The binder covers a mostly helical surface on a bacterial luciferase-like domain-containing protein. Glutamates dominate this surface, with arginines at its margins and a small patch of valine, proline and threonine alongside.

Target sequence: MFYYLTEDRRQAEELLVEVVSPTLGRSVELLRERLLIGTPAECAEKLTRLQAAGVQRVFLWPVEDETSQLVRFHEQVLPQLPS

The binder is an antibody Fv, with its heavy chain (HC) and light chain (LC) each numbered sequentially as shown.

Starting design: VH: EVQLQESGPSLVKPSQTLSLTCSVTGDSVTRDVWSWIRKFPGNKLEYMGYIALNGNTYYHPSLKSRISITRDTSKNQYYLQLNSVTTEDTATYYCASRRYYVWGAGTTVTVSS VL: DIVLTQSPATLSVTPGDSVSLSCRASQSISSYLHWYQQKSHESPRLLIKYADDRASGIPSRFSGSGSGTDFTLSINSVETEDFGMYFCQQAGDLPSTFGGGTKLEIK

Backbone model:
Amino acid sequence: MFYYLTEDRRQAEELLVEVVSPTLGRSVELLRERLLIGTPAECAEKLTRLQAAGVQRVFLWPVEDETSQLVRFHEQVLPQLPS
Amino acid sequence: EVQLQESGPSLVKPSQTLSLTCSVTGDSVTRDVWSWIRKFPGNKLEYMGYIALNGNTYYHPSLKSRISITRDTSKNQYYLQLNSVTTEDTATYYCASRRYYVWGAGTTVTVSS
Amino acid sequence: DIVLTQSPATLSVTPGDSVSLSCRASQSISSYLHWYQQKSHESPRLLIKYADDRASGIPSRFSGSGSGTDFTLSINSVETEDFGMYFCQQAGDLPSTFGGGTKLEIK
Repeated sequence: MFYYLTEDRRQAEELLVEVVSPTLGRSVELLRERLLIGTPAECAEKLTRLQAAGVQRVFLWPVEDETSQLVRFHEQVLPQLPS
Repeated sequence: EVQLQESGPSLVKPSQTLSLTCSVTGDSVTRDVWSWIRKFPGNKLEYMGYIALNGNTYYHPSLKSRISITRDTSKNQYYLQLNSVTTEDTATYYCASRRYYVWGAGTTVTVSS
Repeated sequence: DIVLTQSPATLSVTPGDSVSLSCRASQSISSYLHWYQQKSHESPRLLIKYADDRASGIPSRFSGSGSGTDFTLSINSVETEDFGMYFCQQAGDLPSTFGGGTKLEIK
């Protein structure tokens, strides 16, 4: 699953439209629902819902800024997850 | 800053293949969705297609049988190939970045006997 | 293909005038509409992205509005460097398409 953490909702939408949708060949609407692109809190909420639905593993790939995104995920998303 | 520059022939004969190069500086050719766009005489613009981060391509349906977009990561370039050209392919050709909204200066290609 | 219709084709104005340029889509494109300026012998320059988000370095006299099918670029107090071609682009559907342009010229 691709991810990108940002507090800027316009940046998140721009990334979906200009980069992720063309790259994956899928609609922005589908990707907005399925991908972890947004604030750390939004991404944590999606991961919590996946866990509640029985998903046990998710593979994560940063869309860009690999090092900073990995640090942000570790510092800002993981602490918000149950257990 | 990202910069793009088109290069290639300015004159191509009908039925030949038009080949253009876009040289990219300021970012990797693997980190964006890179487009080819052309402007016809009379100022009409046509989005020709793109090559994306993973190498996936999109081609305008009207061009799909004769267009190819490729890249060379070692040279940081991407390419347009348009087969079987006619005078209707006379246009100014631009390369462009989707992430940065930056266009090259354009290269004018005339298709003529 | 989504058709973008720009009007008027030409605007003749005096510096200091305020103007509005229209771009209308044949079907909804949400807010996935960009505005570009192109002067003679230059690359297109992004002015507004996503209907209303002014690009970095673009003067505040430029603004955009609209969603769905009806979009407007406004130039408040036109300056002499603003004369040239303006076109819209939709990025919400493939193939991406462009309007026919509006020429802003000095009266």

Every structure and outcome described here is computed, not measured. Binder residues and mutations carry the prefix HC or LC, and residues without a prefix belong to the target. Each variant is built on and compared with the reference, the best design so far, which is initially the starting design.

What does LC Y50K, in CDR-L2, do to the design?

Result: It is predicted to weaken binding. The tyrosine lies against E14, V17 and E18 and hydrogen-bonds to E18. Lysine might seem suited to these glutamates, but the variant has no reliable modelled placement, so its contacts are unknown. A thin, flexible chain probably cannot replace the broad ring. The reference stands.

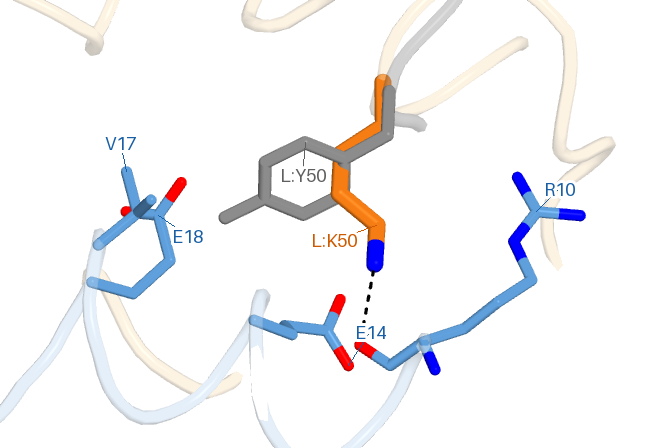
LC Y50K near R10, E14, V17 and E18, with the old side chain in gray, the new one in orange and target residues in blue. These views use one predicted model apiece and draw its polar contacts as dashes; some don't hold up in repeat predictions, and the text doesn't count them.

How does HC R99H, in CDR-H3, compare?

Result: Predicted affinity decreases, and the mutation is dropped. Arginine rests on V19 and E64 and forms a salt bridge with E64. Histidine touches both, but the shorter, largely neutral side chain offers only a hydrogen bond. Elsewhere, HC Y101 lets go of E14, LC Y32 stops packing on E13, and LC D53 comes close to the like-charged E14. Arginine's charge and reach seem to steady the wider interface.

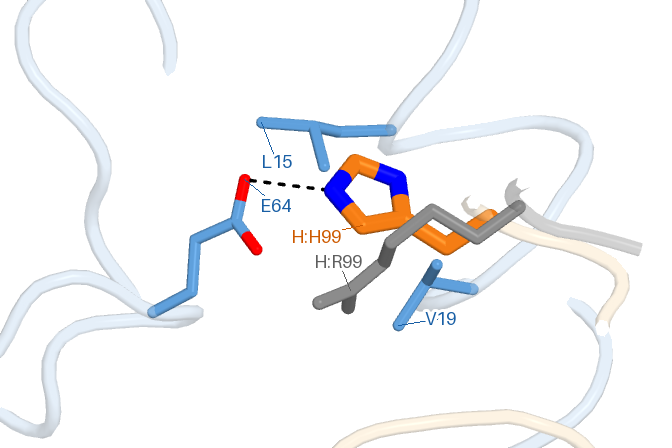
HC R99H with target L15, V19 and E64.

What happens when HC V33M in CDR-H1 is combined with HC R98F in CDR-H3?

Result: The pair underperforms badly in silico and is discarded. In the reference, the valine sits against V19 and P22, while the arginine packs on E18, pairs with its charge and hydrogen-bonds to the backbone of V17 and E18. No dependable complex emerges for the variant. Phenylalanine can make none of those polar bonds, and methionine may crowd its site, but their effects cannot be separated.

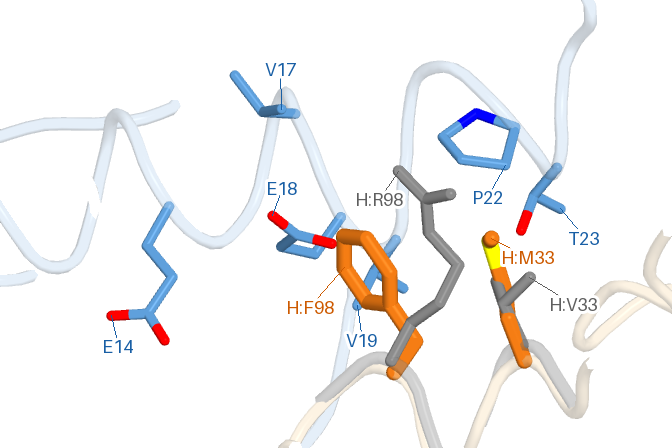
HC V33M and HC R98F, laid onto the reference pose, with target E14, V17, E18, V19, P22 and T23.

How does the design respond to LC Y50R?

Result: This mutation is computed to be unfavorable and is not kept. Arginine packs on E14, forms a salt bridge with it and hydrogen-bonds to the R10 backbone, but gives up the tyrosine's contacts with V17 and E18. Together with the lysine variant, this suggests that the ring's fit is worth more here than a positive charge.

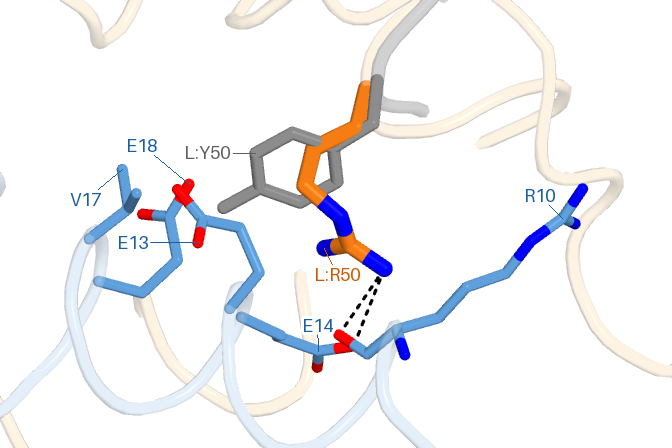
LC Y50R with target R10, E13, E14, V17 and E18.

What is the effect of HC N56K, in CDR-H2?

Result: Predicted affinity is essentially unchanged, so the reference stays. Asparagine hydrogen-bonds to the T23 backbone, whereas lysine leans on G25. Either the exchange is even or neither contact contributes much.

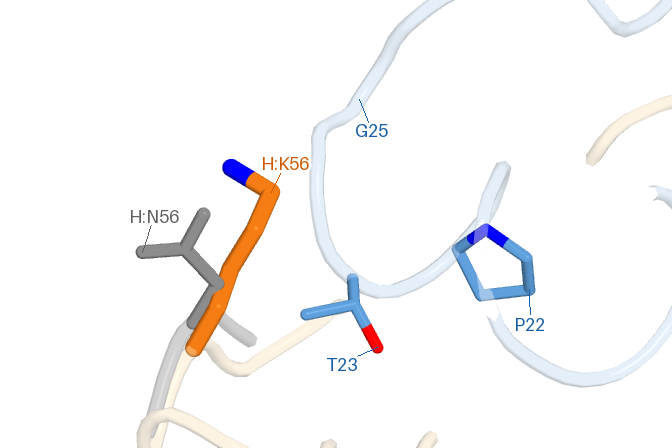
HC N56K with target P22, T23 and G25.

How do HC R31N in CDR-H1 and HC Y50L in CDR-H2 fare together?

Result: The variant performs about as well as the reference in silico and is not adopted. Asparagine loses the arginine's salt bridge with E66. Leucine still packs on P22 but lacks the hydroxyl that bonded to its backbone. LC L94 joins in against P22, while HC Y101 stops packing on E14 and LC D53 approaches that glutamate. The lost polar bonds appear dispensable, although the added packing could mask a cost.

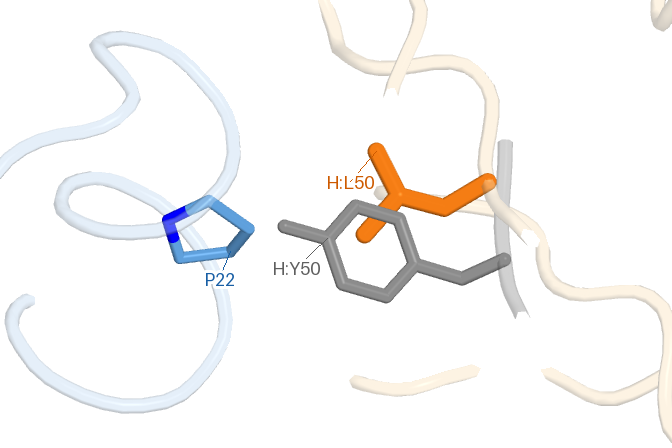
HC Y50L with target P22.

What follows from HC L53H, in CDR-H2?

Result: It is predicted to diminish binding sharply and is set aside. Leucine makes a nonpolar contact with V19, and with histidine the antibody cannot be placed on the target with confidence. A rigid, polar ring is plausibly a poor match for this greasy spot.

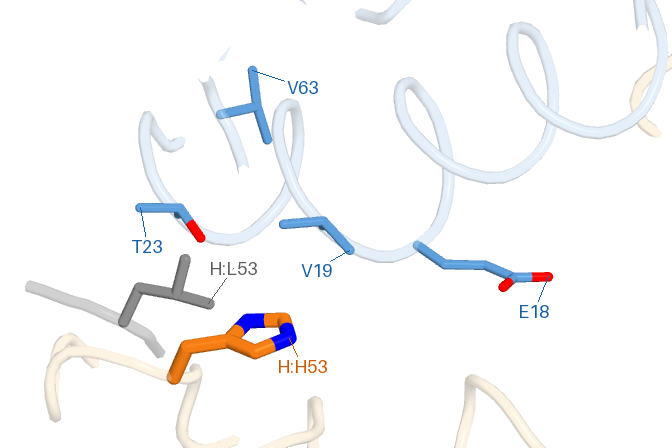
HC L53H with target E18, V19, T23 and V63.

What does pairing HC Y100R in CDR-H3 with LC S96L in CDR-L3 do?

Result: The pair is predicted to boost binding, and the variant becomes the reference. Neither position touches the target consistently before or after. HC R98 even loses its hydrogen bond to the E18 backbone, and LC D53 its packing on R10, so the contacts do not explain the gain. Extra positive charge near an acidic surface or better loop support could contribute, but neither mutation is tested alone.

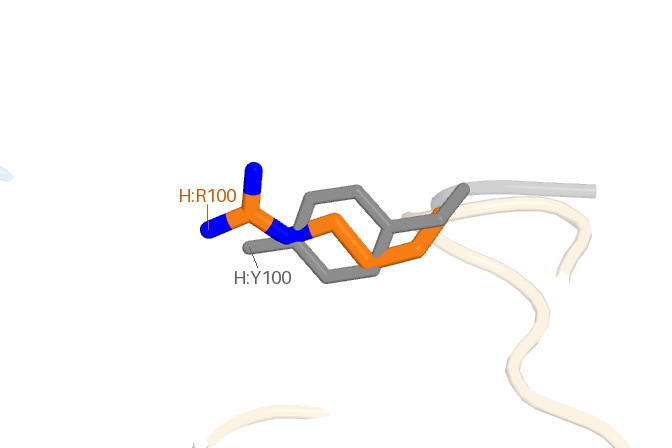
HC Y100R, with no target residue close enough to be drawn.

How does the combination of HC N56T and HC R98V compare?

Result: Predicted affinity decreases steeply, and both mutations are dropped. Threonine only grazes T23, where asparagine in the current reference bonds to the backbone of P22 and T23. Valine still touches E18 but loses the salt bridge and the bond to the V17 backbone. The antibody shifts: HC V33 leaves V19, HC A52 loses its packing on T23, and HC N54 its hydrogen bond there. New contacts from HC Y101 to E18 and LC Y32 to V28 evidently do not compensate. Since HC N56 tolerates lysine, the missing arginine is the likelier cause.

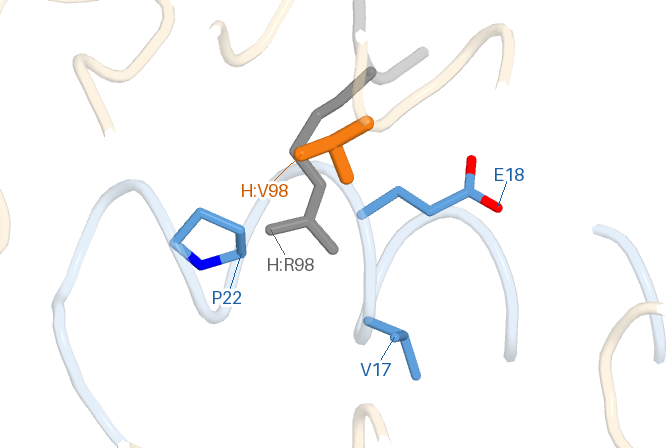
HC R98V with target V17, E18 and P22.

What about HC R98Y on its own?

Result: It is computed to be strongly unfavorable, leaving the reference in place. The model finds no convincing arrangement for the complex. Tyrosine can donate a hydrogen bond, but it cannot reproduce arginine's combination of a salt bridge to E18 and a bond to the V17 backbone. This single mutation shows that replacing the arginine can suffice for a large predicted loss, in keeping with the phenylalanine and valine variants.

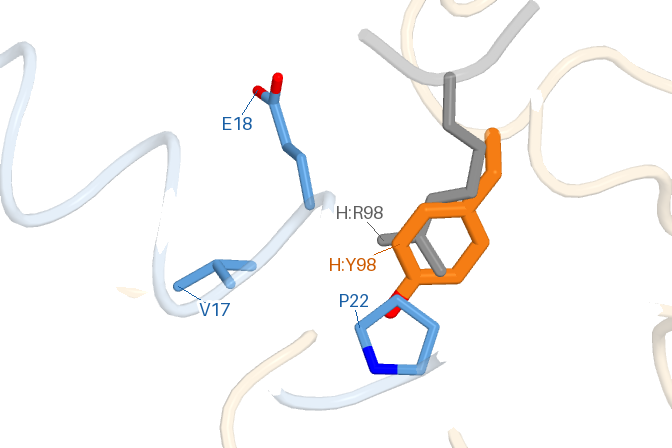
HC R98Y with target V17, E18 and P22.

What happens when HC R31N is paired with HC Y101I, in CDR-H3?

Result: The variant underperforms in silico and is not carried forward. The salt bridge to E66 disappears, as do the tyrosine's hydrogen bond to E14 and its packing on E14 and E18. Neither replacement keeps a lasting contact, and LC D53 again nears E14. Because HC R31N is tolerated in the earlier pairing, suspicion falls on the shorter, hydroxyl-free isoleucine, though that is an inference.

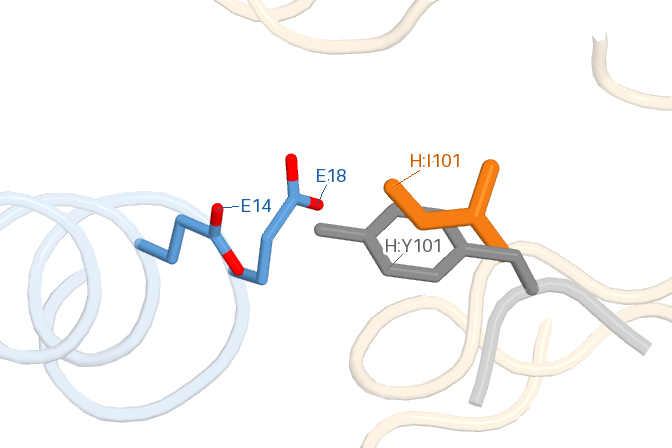
HC Y101I with target E14 and E18.

How does LC S30K, in CDR-L1, affect the design?

Result: It is predicted to strengthen binding and enters the reference. Serine makes no regular contact, whereas lysine is long enough to form a salt bridge with E29. It also comes near the positive R32, but the attraction apparently outweighs that repulsion. The mutation extends the interface without sacrificing an existing contact.

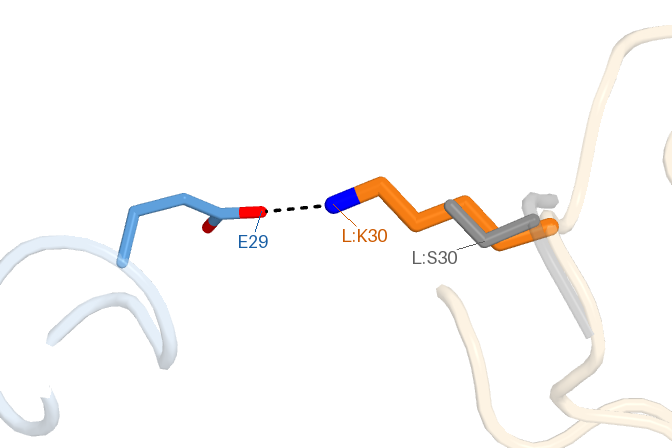
LC S30K with target E29.

What comes of HC D32T in CDR-H1 together with LC D53E in CDR-L2?

Result: Predicted affinity increases, and both mutations join the reference. LC D53 only brushes R10, while glutamate, one methylene longer, packs against it and forms a salt bridge. HC T32 lightly touches V19, where the aspartate had no stable contact, and it removes a negative charge from a binder facing an acidic surface. HC L53 also moves from V19 to F2 and T23. Any of these changes could contribute.

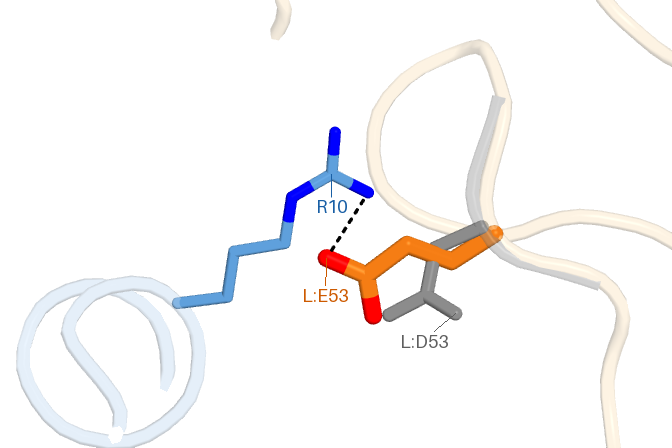
LC D53E with target R10.

How does LC E53D fare alongside LC A91V, in CDR-L3?

Result: The pair is computed to be roughly neutral, and the reference is retained. Aspartate keeps the salt bridge with R10 but loses the packing. Valine packs on V17, where alanine only skims V17 and E18. A small loss and a small gain may cancel, or both mutations may matter little.

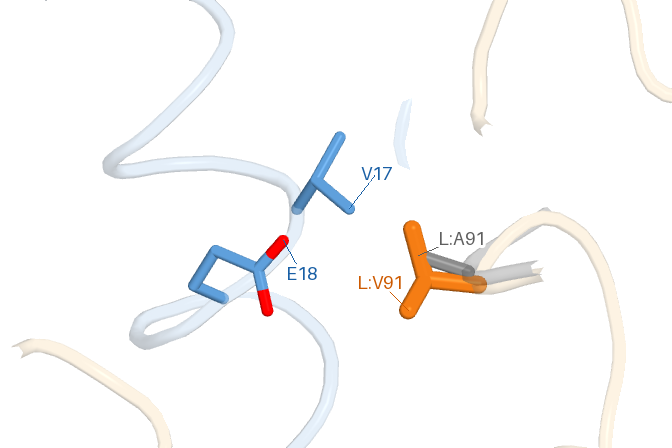
LC A91V with target V17 and E18.

What does HC N56G do?

Result: Predicted binding holds about level, so the reference keeps its asparagine. Glycine gives up the hydrogen bond to the T23 backbone and adds no contact. As with lysine, the outcome suggests that this bond contributes little.

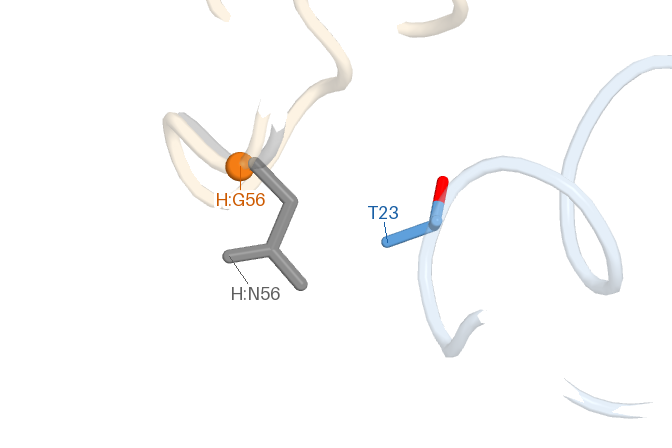
HC N56G with target T23.

The best design overall carries HC D32T, HC Y100R, LC S30K, LC D53E and LC S96L. It far outperforms the starting design in silico, and its interface is modelled with confidence. In this complex HC R100 does reach the target, forming a salt bridge with E64, while HC R99 pairs with both E14 and E64 and packs on L15 and V19.

Best design: VH: EVQLQESGPSLVKPSQTLSLTCSVTGDSVTRTVWSWIRKFPGNKLEYMGYIALNGNTYYHPSLKSRISITRDTSKNQYYLQLNSVTTEDTATYYCASRRRYVWGAGTTVTVSS VL: DIVLTQSPATLSVTPGDSVSLSCRASQSIKSYLHWYQQKSHESPRLLIKYADERASGIPSRFSGSGSGTDFTLSINSVETEDFGMYFCQQAGDLPLTFGGGTKLEIK

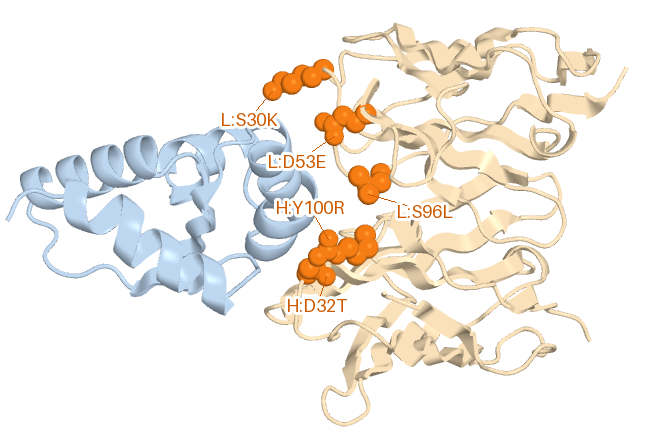
The whole final complex, with the target in pale blue, the binder in pale orange and side chains that differ from the start as orange spheres.

The predictions favor a binder that meets this target's glutamates with long, positive side chains: above all HC R98 at E18, supported by HC R99 at E14 and E64 and by LC K30 at E29. They also favor tyrosines at LC 50 and, less certainly, HC 101, whose rings lie against the helix bearing E14 and E18 while their hydroxyls bond to it. The patch around F2, V19, P22 and T23 appears to suit nonpolar residues such as HC L53 and HC V33, and R10 pairs with either acidic residue at LC 53. HC 56 is permissive, and HC 31 and HC 50 seem to have some latitude. The changes to avoid are uncharged residues at HC 98, histidine at HC 99 or HC 53, and trading the LC 50 ring for a positive charge. Added charge fares best in these predictions where it reaches a new partner without displacing a well-fitted contact.